The target was phosphocarrier protein HPr from Symbiobacterium.

Target sequence: MIVVERRTVVRLTTGLHARPAAKVVGAAQRFQAELTLEAGGRTANLKSTLSVLALGVLPDTEVILRASGPDAEEAADALEALLTQTDL

Starting binder sequence: MSIAEKVEELKERFQNLIRRADDPKLRKKILELKNRLSEYLDKFAREVVEEDDDDDDDENEDELEKILQKYEDLLDEFEEEVLRRRRRR

Here is the predicted structure of the unmutated complex.
Amino acid sequence: MIVVERRTVVRLTTGLHARPAAKVVGAAQRFQAELTLEAGGRTANLKSTLSVLALGVLPDTEVILRASGPDAEEAADALEALLTQTDL
Amino acid sequence: MSIAEKVEELKERFQNLIRRADDPKLRKKILELKNRLSEYLDKFAREVVEEDDDDDDDENEDELEKILQKYEDLLDEFEEEVLRRRRRR
Repeated sequence: MIVVERRTVVRLTTGLHARPAAKVVGAAQRFQAELTLEAGGRTANLKSTLSVLALGVLPDTEVILRASGPDAEEAADALEALLTQTDL
Repeated sequence: MSIAEKVEELKERFQNLIRRADDPKLRKKILELKNRLSEYLDKFAREVVEEDDDDDDDENEDELEKILQKYEDLLDEFEEEVLRRRRRR
């Protein structure tokens, strides 16, 4: 089991509201790895829109991205790239 | 109330109602409703990505609020059913 942990900062100027959340979830669902995002001691399953919306990550929030599975490295790269963009 | 706060509130209400429902059939229906909300939001998310139209952000936000309101209304109905089935005091 490959496990990847990435500490990064969400740069999306609107945070993870409806449209950015949808794009992040859509990207996460393309990978086999389990994908979670932790912010402020709360954790979201990145393949669940309900979970991501409930987390409500604001711009410039430090998060921990965790990926576990056969494509964990690729998944982590893709999700980190999305989270560090200013707009989606 | 923000969308994040509304979603968190709904999650808490689902958890509370599932815990308080004594009837296994009712508990299963409440679980199914929560799963349907999650699936509906995932479907909504896929449609937002497929449209790829930045001009529709206000419309996407409005639709999300309508989805949440619909499931809040359905949850209210189950809450009344749970209360109806519990012993009176």

All structures and binding effects described here were computed, and none was measured in an experiment.

## Variant 1: position 10

Changing leucine 10 to phenylalanine, in the binder's first helix, was predicted to be harmful relative to the starting design. Neither side chain held a steady contact with the target. However, binder Lys11 lost its packing against target Leu50, and binder Asp52 its salt bridge to target Lys23, so the larger ring may have disturbed the interface indirectly.

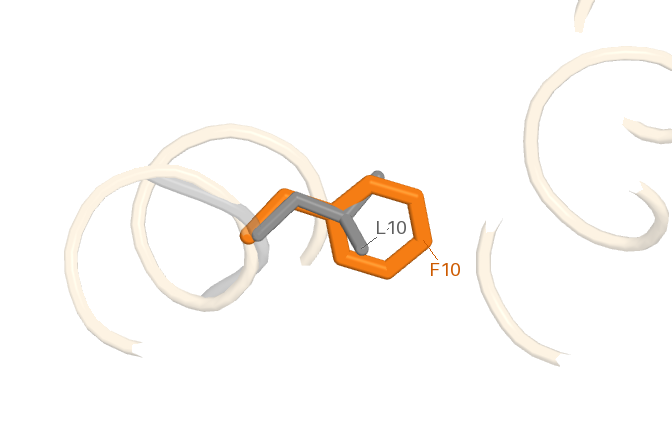
Leucine 10 to phenylalanine, with no target residue near enough to draw; close-ups show the old side chain in gray, the new in orange and target residues in blue. Only one of the repeated predictions is pictured each time, with dashes for its possible hydrogen bonds; the text counts only contacts that most of the models share.

## Variant 2: position 46

Replacing arginine 46 with leucine, in the second helix, left the binder behind the starting design in the prediction. The arginine had no lasting contact with the target, and the variant could not be placed reliably, so the contacts offered no explanation.

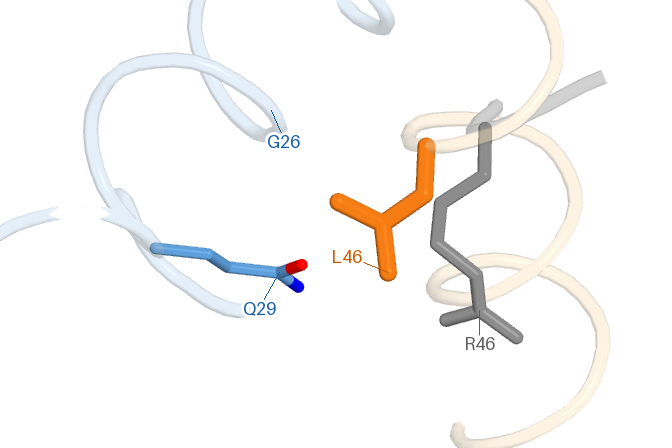
Arginine 46 to leucine, with target Gly26 and Gln29.

## Variant 3: position 52

The edit of aspartate 52 to methionine, in the loop after the second helix, brought a large predicted loss. The aspartate had formed salt bridges with target Arg19 and Lys23. The variant's binding geometry was uncertain, but an uncharged methionine cannot form such pairs, which plausibly accounted for the loss.

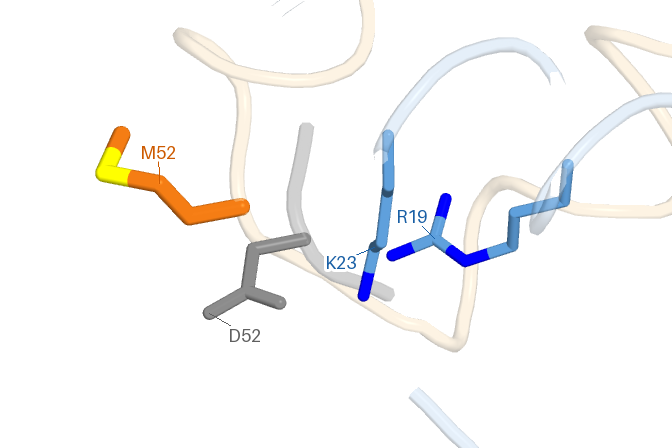
Aspartate 52 to methionine, with target Arg19 and Lys23.

## Variant 4: position 42

Predicted affinity was lower after changing aspartate 42 to asparagine in the second helix. The aspartate had hydrogen-bonded to both the backbone and the side chain of target Thr49. Asparagine is similar in size but neutral; without a dependable model of this complex, the fate of those bonds was unknown.

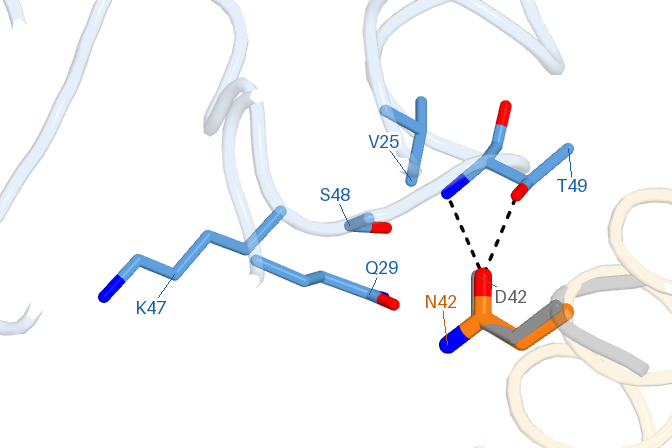
Aspartate 42 to asparagine, with target Val25, Gln29, Lys47, Ser48 and Thr49.

## Variant 5: position 8

Changing glutamate 8 to arginine, in the first helix, produced a large predicted gain, and this variant became the best design so far. The glutamate had formed a salt bridge with target Arg42. The arginine instead packed against Arg42 and Ala54 of the target and hydrogen-bonded to the Ala54 backbone. Elsewhere, binder Phe44 packed against target Ala18, while binder Glu61 rested on target His17 and hydrogen-bonded to the Ala18 backbone. These additions apparently outweighed both the lost salt bridge and the closeness of two positive charges.

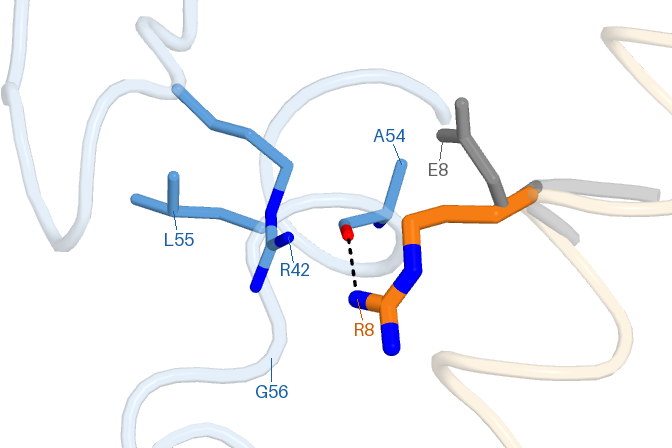
Glutamate 8 to arginine, with target Arg42, Ala54, Leu55 and Gly56.

## Variant 6: position 42

With Arg8 now in the binder, changing aspartate 42 to asparagine came out behind in the prediction. The asparagine kept the hydrogen bonds to the backbone and side chain of target Thr49, although binder Phe44 lost its contact with target Ala18. A charged carboxylate generally accepts stronger hydrogen bonds than an amide, which might explain why aspartate was preferred in both backgrounds.

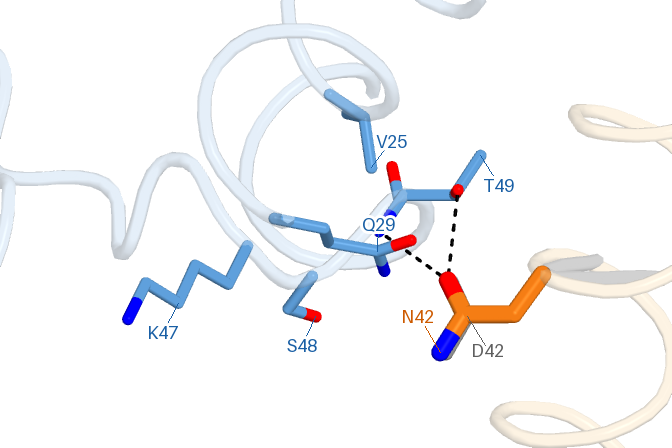
Aspartate 42 to asparagine in the Arg8 binder, with target Val25, Gln29, Lys47, Ser48 and Thr49.

## Variant 7: position 41

The edit of leucine 41 to phenylalanine, in the second helix, was expected to hurt binding. Leucine had packed against target Thr49 and Leu50; the ring did the same and also reached Leu53, while binder Ala4 settled against target Ala54. In exchange, binder Val7, Lys11 and Glu61 lost their packing against target Leu53, Leu50 and His17, respectively. The extra bulk seemed to displace other side chains from an already occupied patch.

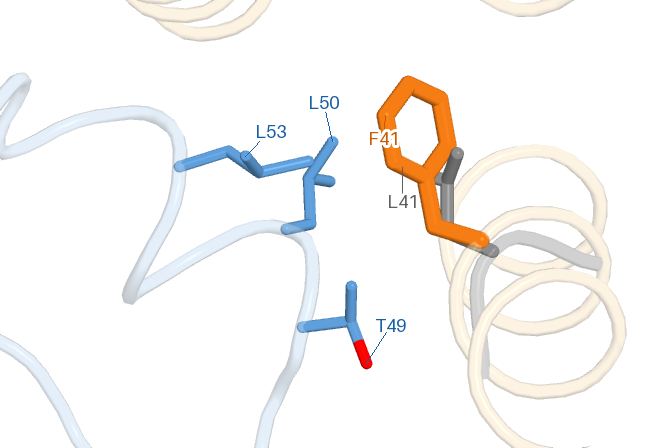
Leucine 41 to phenylalanine, with target Thr49, Leu50 and Leu53.

## Variant 8: position 53

A predicted loss followed the change of aspartate 53 to tyrosine in the binder's loop. Both residues only grazed target Arg19, but neighboring binder Asp54 lost its salt bridge to that arginine. Binder Phe44 and Glu61 also lost their contacts with target Ala18. The tyrosine may have reshaped the acidic loop or weakened its attraction to the basic surface opposite.

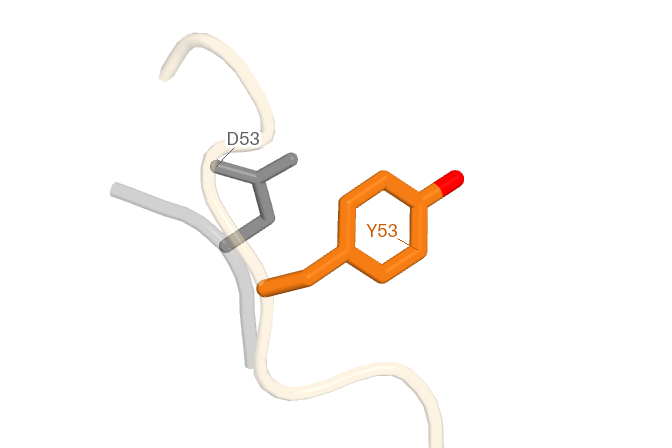
Aspartate 53 to tyrosine, with no target residue near enough to draw.

## Variant 9: position 52

Changing aspartate 52 to methionine, this time alongside Arg8, lowered predicted affinity. The methionine found no stable partner to replace the salt bridges with target Arg19 and Lys23, and binder Phe44 came away from target Ala18. Together with variant 3, this suggested that the position needed its negative charge.

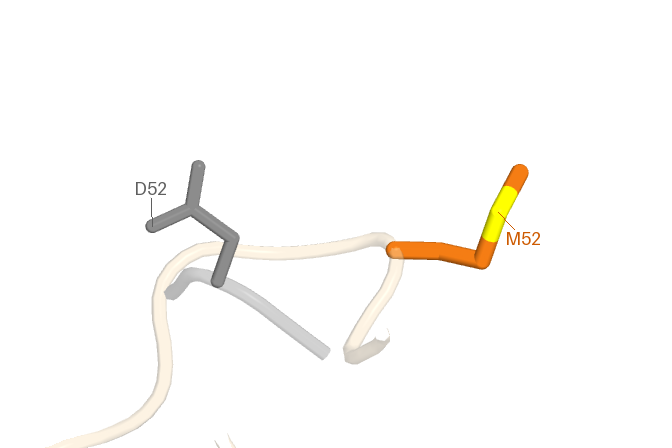
Aspartate 52 to methionine, with the old binder overlaid on the new pose and no target residue near enough to draw.

## Variant 10: position 71

The variant changing tyrosine 71 to leucine, in the third helix, fell far behind the best design so far in the prediction. Neither residue engaged the target consistently, so the contacts did not explain the result. The tyrosine might have supported the binder's own fold.

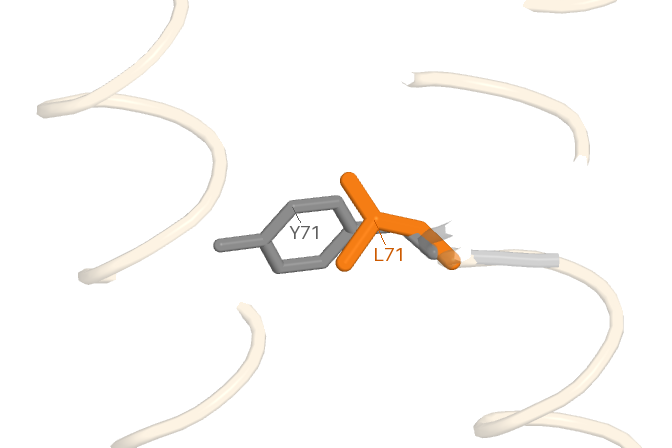
Tyrosine 71 to leucine, with no target residue near enough to draw.

## Variant 11: position 4

Changing alanine 4 to aspartate, near the start of the first helix, was predicted to be very harmful. The alanine had brushed target Leu53, Ala54 and Gly56, and the aspartate made equally marginal contact with Leu16, His17 and Leu53. Binder Glu61 lost a hydrogen bond to target His17, binder Phe44 left target Ala18, and binder Asp57 replaced Asp54 in pairing with target Arg19. The short side chain may have brought a charge into the interface without securing a partner for it.

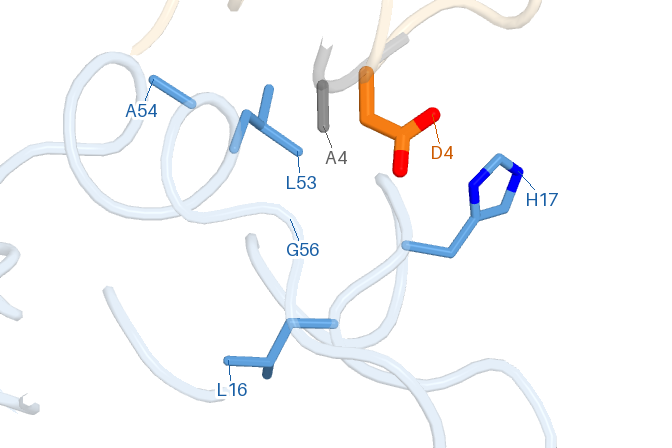
Alanine 4 to aspartate, with target Leu16, His17, Leu53, Ala54 and Gly56.

## Variant 12: position 8

Predicted affinity fell with the edit of arginine 8 to leucine. Leucine still packed against target Arg42 and Ala54 and removed the clash of like charges, but its side chain could not hydrogen-bond to the Ala54 backbone. Binder Lys11 and Glu61 also stopped packing against target Leu50 and His17, respectively. Since glutamate had lacked that backbone bond too, it was a likely source of arginine's advantage.

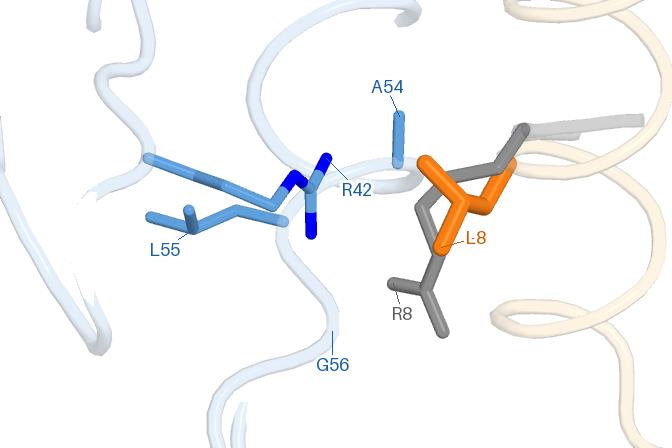
Arginine 8 to leucine, with target Arg42, Ala54, Leu55 and Gly56.

## Variant 13: position 61

Shortening glutamate 61 to alanine, in the third helix, was expected to hurt. The glutamate had packed against target His17 and hydrogen-bonded to it and to the Ala18 backbone; alanine kept none of this. Binder Phe44 also lost target Ala18, and a new salt bridge from binder Asp57 to target Arg19 apparently did not compensate.

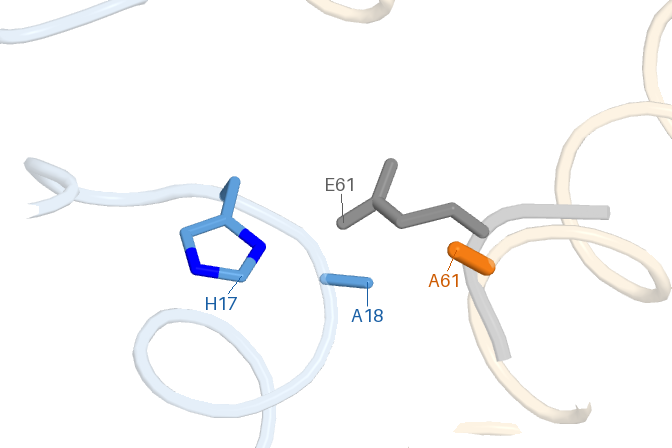
Glutamate 61 to alanine, with target His17 and Ala18.

## Variant 14: position 45

Changing alanine 45 to proline, within the second helix, made predicted affinity much lower. The alanine had fitted against target Ala22 and Thr49, whereas no trustworthy arrangement emerged for the variant. Proline lacks the backbone hydrogen that a helix needs, and it probably distorted a segment central to the interface.

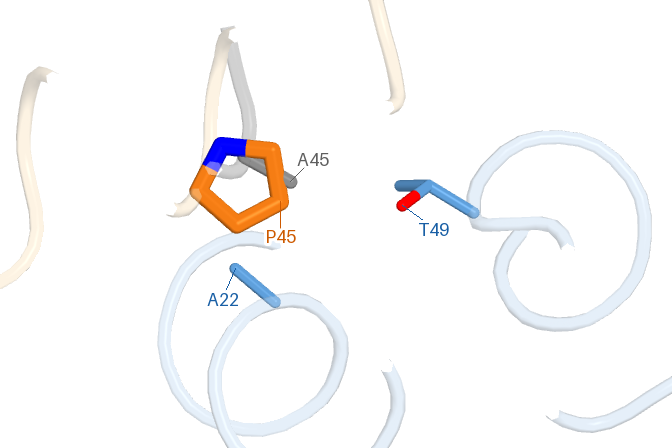
Alanine 45 to proline, with target Ala22 and Thr49.

## Variant 15: position 7

The edit of valine 7 to leucine, in the first helix, was predicted to be harmless but brought no clear gain, and it was not kept. Valine had packed against target Leu50, Leu53 and Ala54. Leucine gave up Leu50, while binder Ala4 gained contact with target Ala54, suggesting a roughly even trade in nonpolar packing.

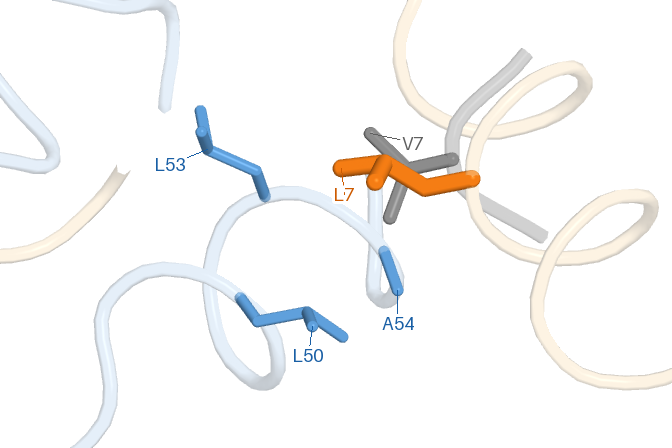
Valine 7 to leucine, with target Leu50, Leu53 and Ala54.

## Variant 16: position 49

Changing valine 49 to glycine, late in the second helix, resulted in a predicted loss. Valine had packed against target Ala22 and Lys23, which glycine scarcely reached. Binder Asp52 lost its salt bridges to target Arg19 and Lys23, and binder Asp54 exchanged its salt bridge with Arg19 for packing. The backbone of binder Glu51 and Asp53 hydrogen-bonded to that arginine instead. Glycine probably both left a gap and loosened the adjoining loop.

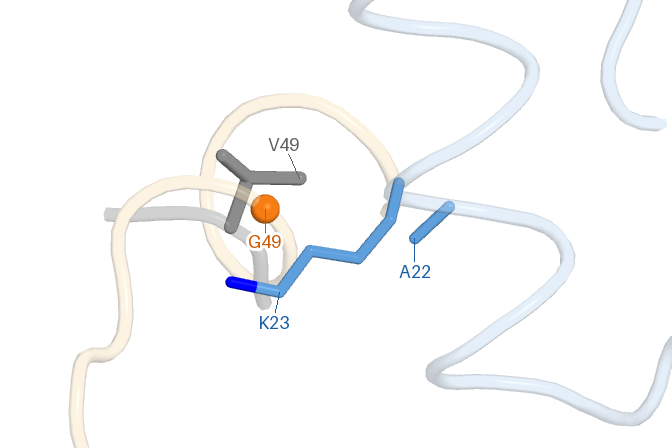
Valine 49 to glycine, with target Ala22 and Lys23.

## Variant 17: position 4

The variant changing alanine 4 to glutamate came out ahead in the prediction and became the best design so far. Where alanine had made only glancing contact, glutamate hydrogen-bonded to target His17 and packed against His17, Leu53 and Gly56. Binder Arg8 gained a hydrogen bond to the target Leu55 backbone and stopped packing against target Arg42. Binder Lys34 and Ser38 replaced Lys11 on target Leu50, and binder Phe44 left target Ala18. Aspartate had carried the same charge, so glutamate's longer reach probably made the difference.

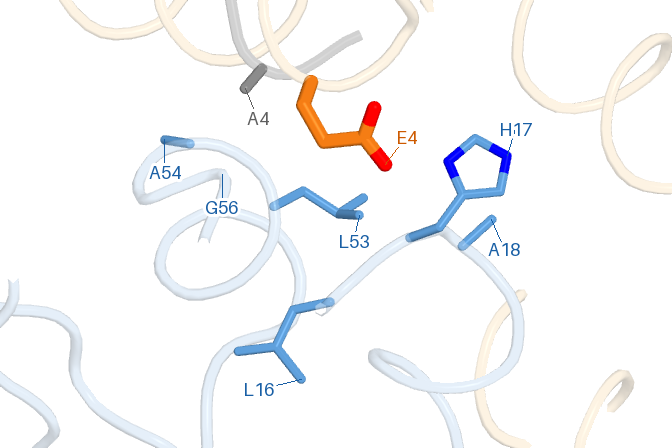
Alanine 4 to glutamate, with target Leu16, His17, Ala18, Leu53, Ala54 and Gly56.

## Variant 18: position 38

In the binder carrying Glu4 and Arg8, changing serine 38 to threonine was predicted to be harmful. Serine had packed against target Leu50 from the second helix, but threonine hardly met it, and binder Lys34 lost that contact as well. The added methyl group may have prevented a close fit.

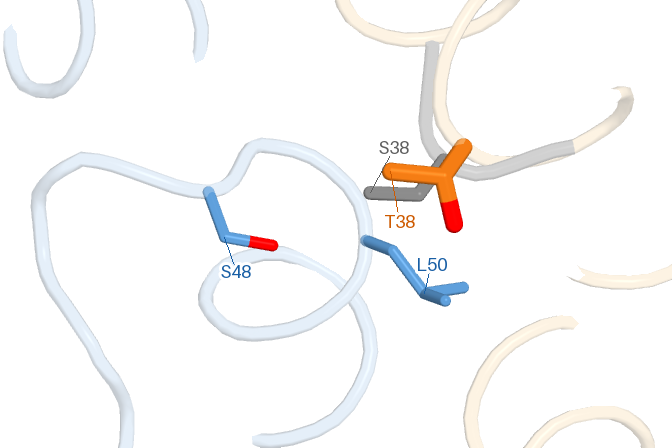
Serine 38 to threonine, with target Ser48 and Leu50.

## Variant 19: position 60

Changing asparagine 60 to phenylalanine, in the third helix, led to a large predicted loss. Asparagine had no persistent target contact, whereas the ring packed against target Ala18, Arg19 and Ala22. Binder Glu4 gained a hydrogen bond to the target Ala18 backbone, the binder Leu41 backbone bonded to target Thr49, and binder Leu64 met target Leu53. However, binder Arg8 lost its bond to the target Leu55 backbone, and binder Ser38 and Ala45 came away from target Leu50 and Thr49, respectively. The ring may have levered the binder out of a better fit.

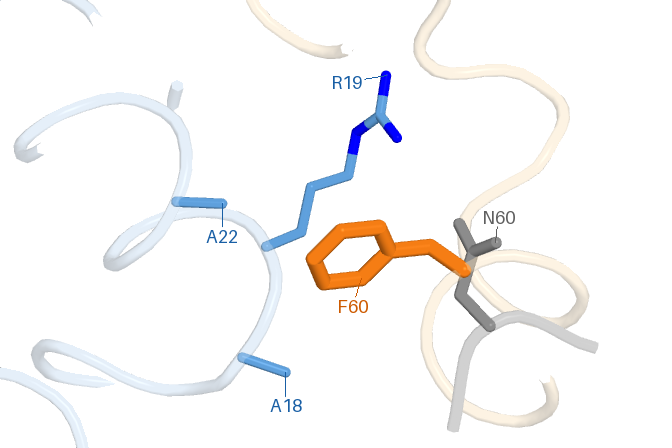
Asparagine 60 to phenylalanine, with target Ala18, Arg19 and Ala22.

## Final design

The best design overall was variant 17, combining glutamate 8 to arginine with alanine 4 to glutamate. Its interface was modelled with confidence, and its predicted affinity was much higher than that of the starting design.

Final binder sequence: MSIEEKVRELKERFQNLIRRADDPKLRKKILELKNRLSEYLDKFAREVVEEDDDDDDDENEDELEKILQKYEDLLDEFEEEVLRRRRRR

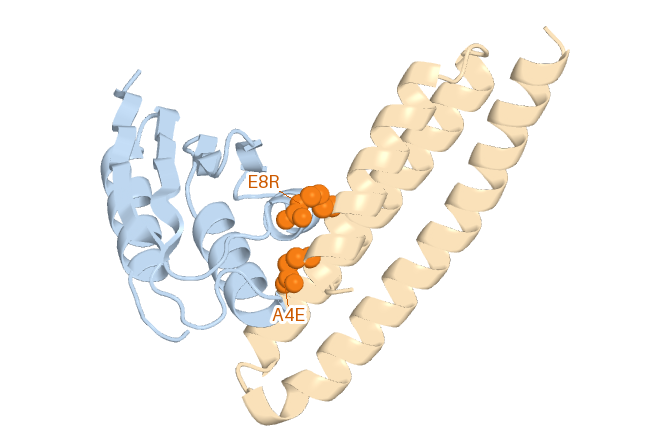
The final complex, with the target in pale blue, the binder in pale orange and the side chains that differ from the start as orange spheres.

The predictions favored compact side chains against the target's Thr49, Leu50, Leu53 and Ala54: valine or leucine at binder position 7, serine at 38 and leucine at 41. Binder Ala45, Val48 and Val49 extended this packing over target Ala22 and its neighbors.

Around that surface, they favored polar groups with suitable reach and charge. Glutamates at binder positions 4 and 61 engaged target His17, arginine at 8 bonded to the target backbone at Ala54 and Leu55, and aspartate at 42 held target Thr49. Binder Asp52 and Asp57 paired with target Lys23 and Arg19, respectively.

The predictions argued against removing the acids at binder positions 42, 52, 53 and 61, placing the shorter aspartate at 4, or putting proline at 45 or glycine at 49. They also disfavored phenylalanine at 41 and 60, despite the contacts it added, and favored keeping binder Leu10, Arg46 and Tyr71, although these had no steady contact with the target.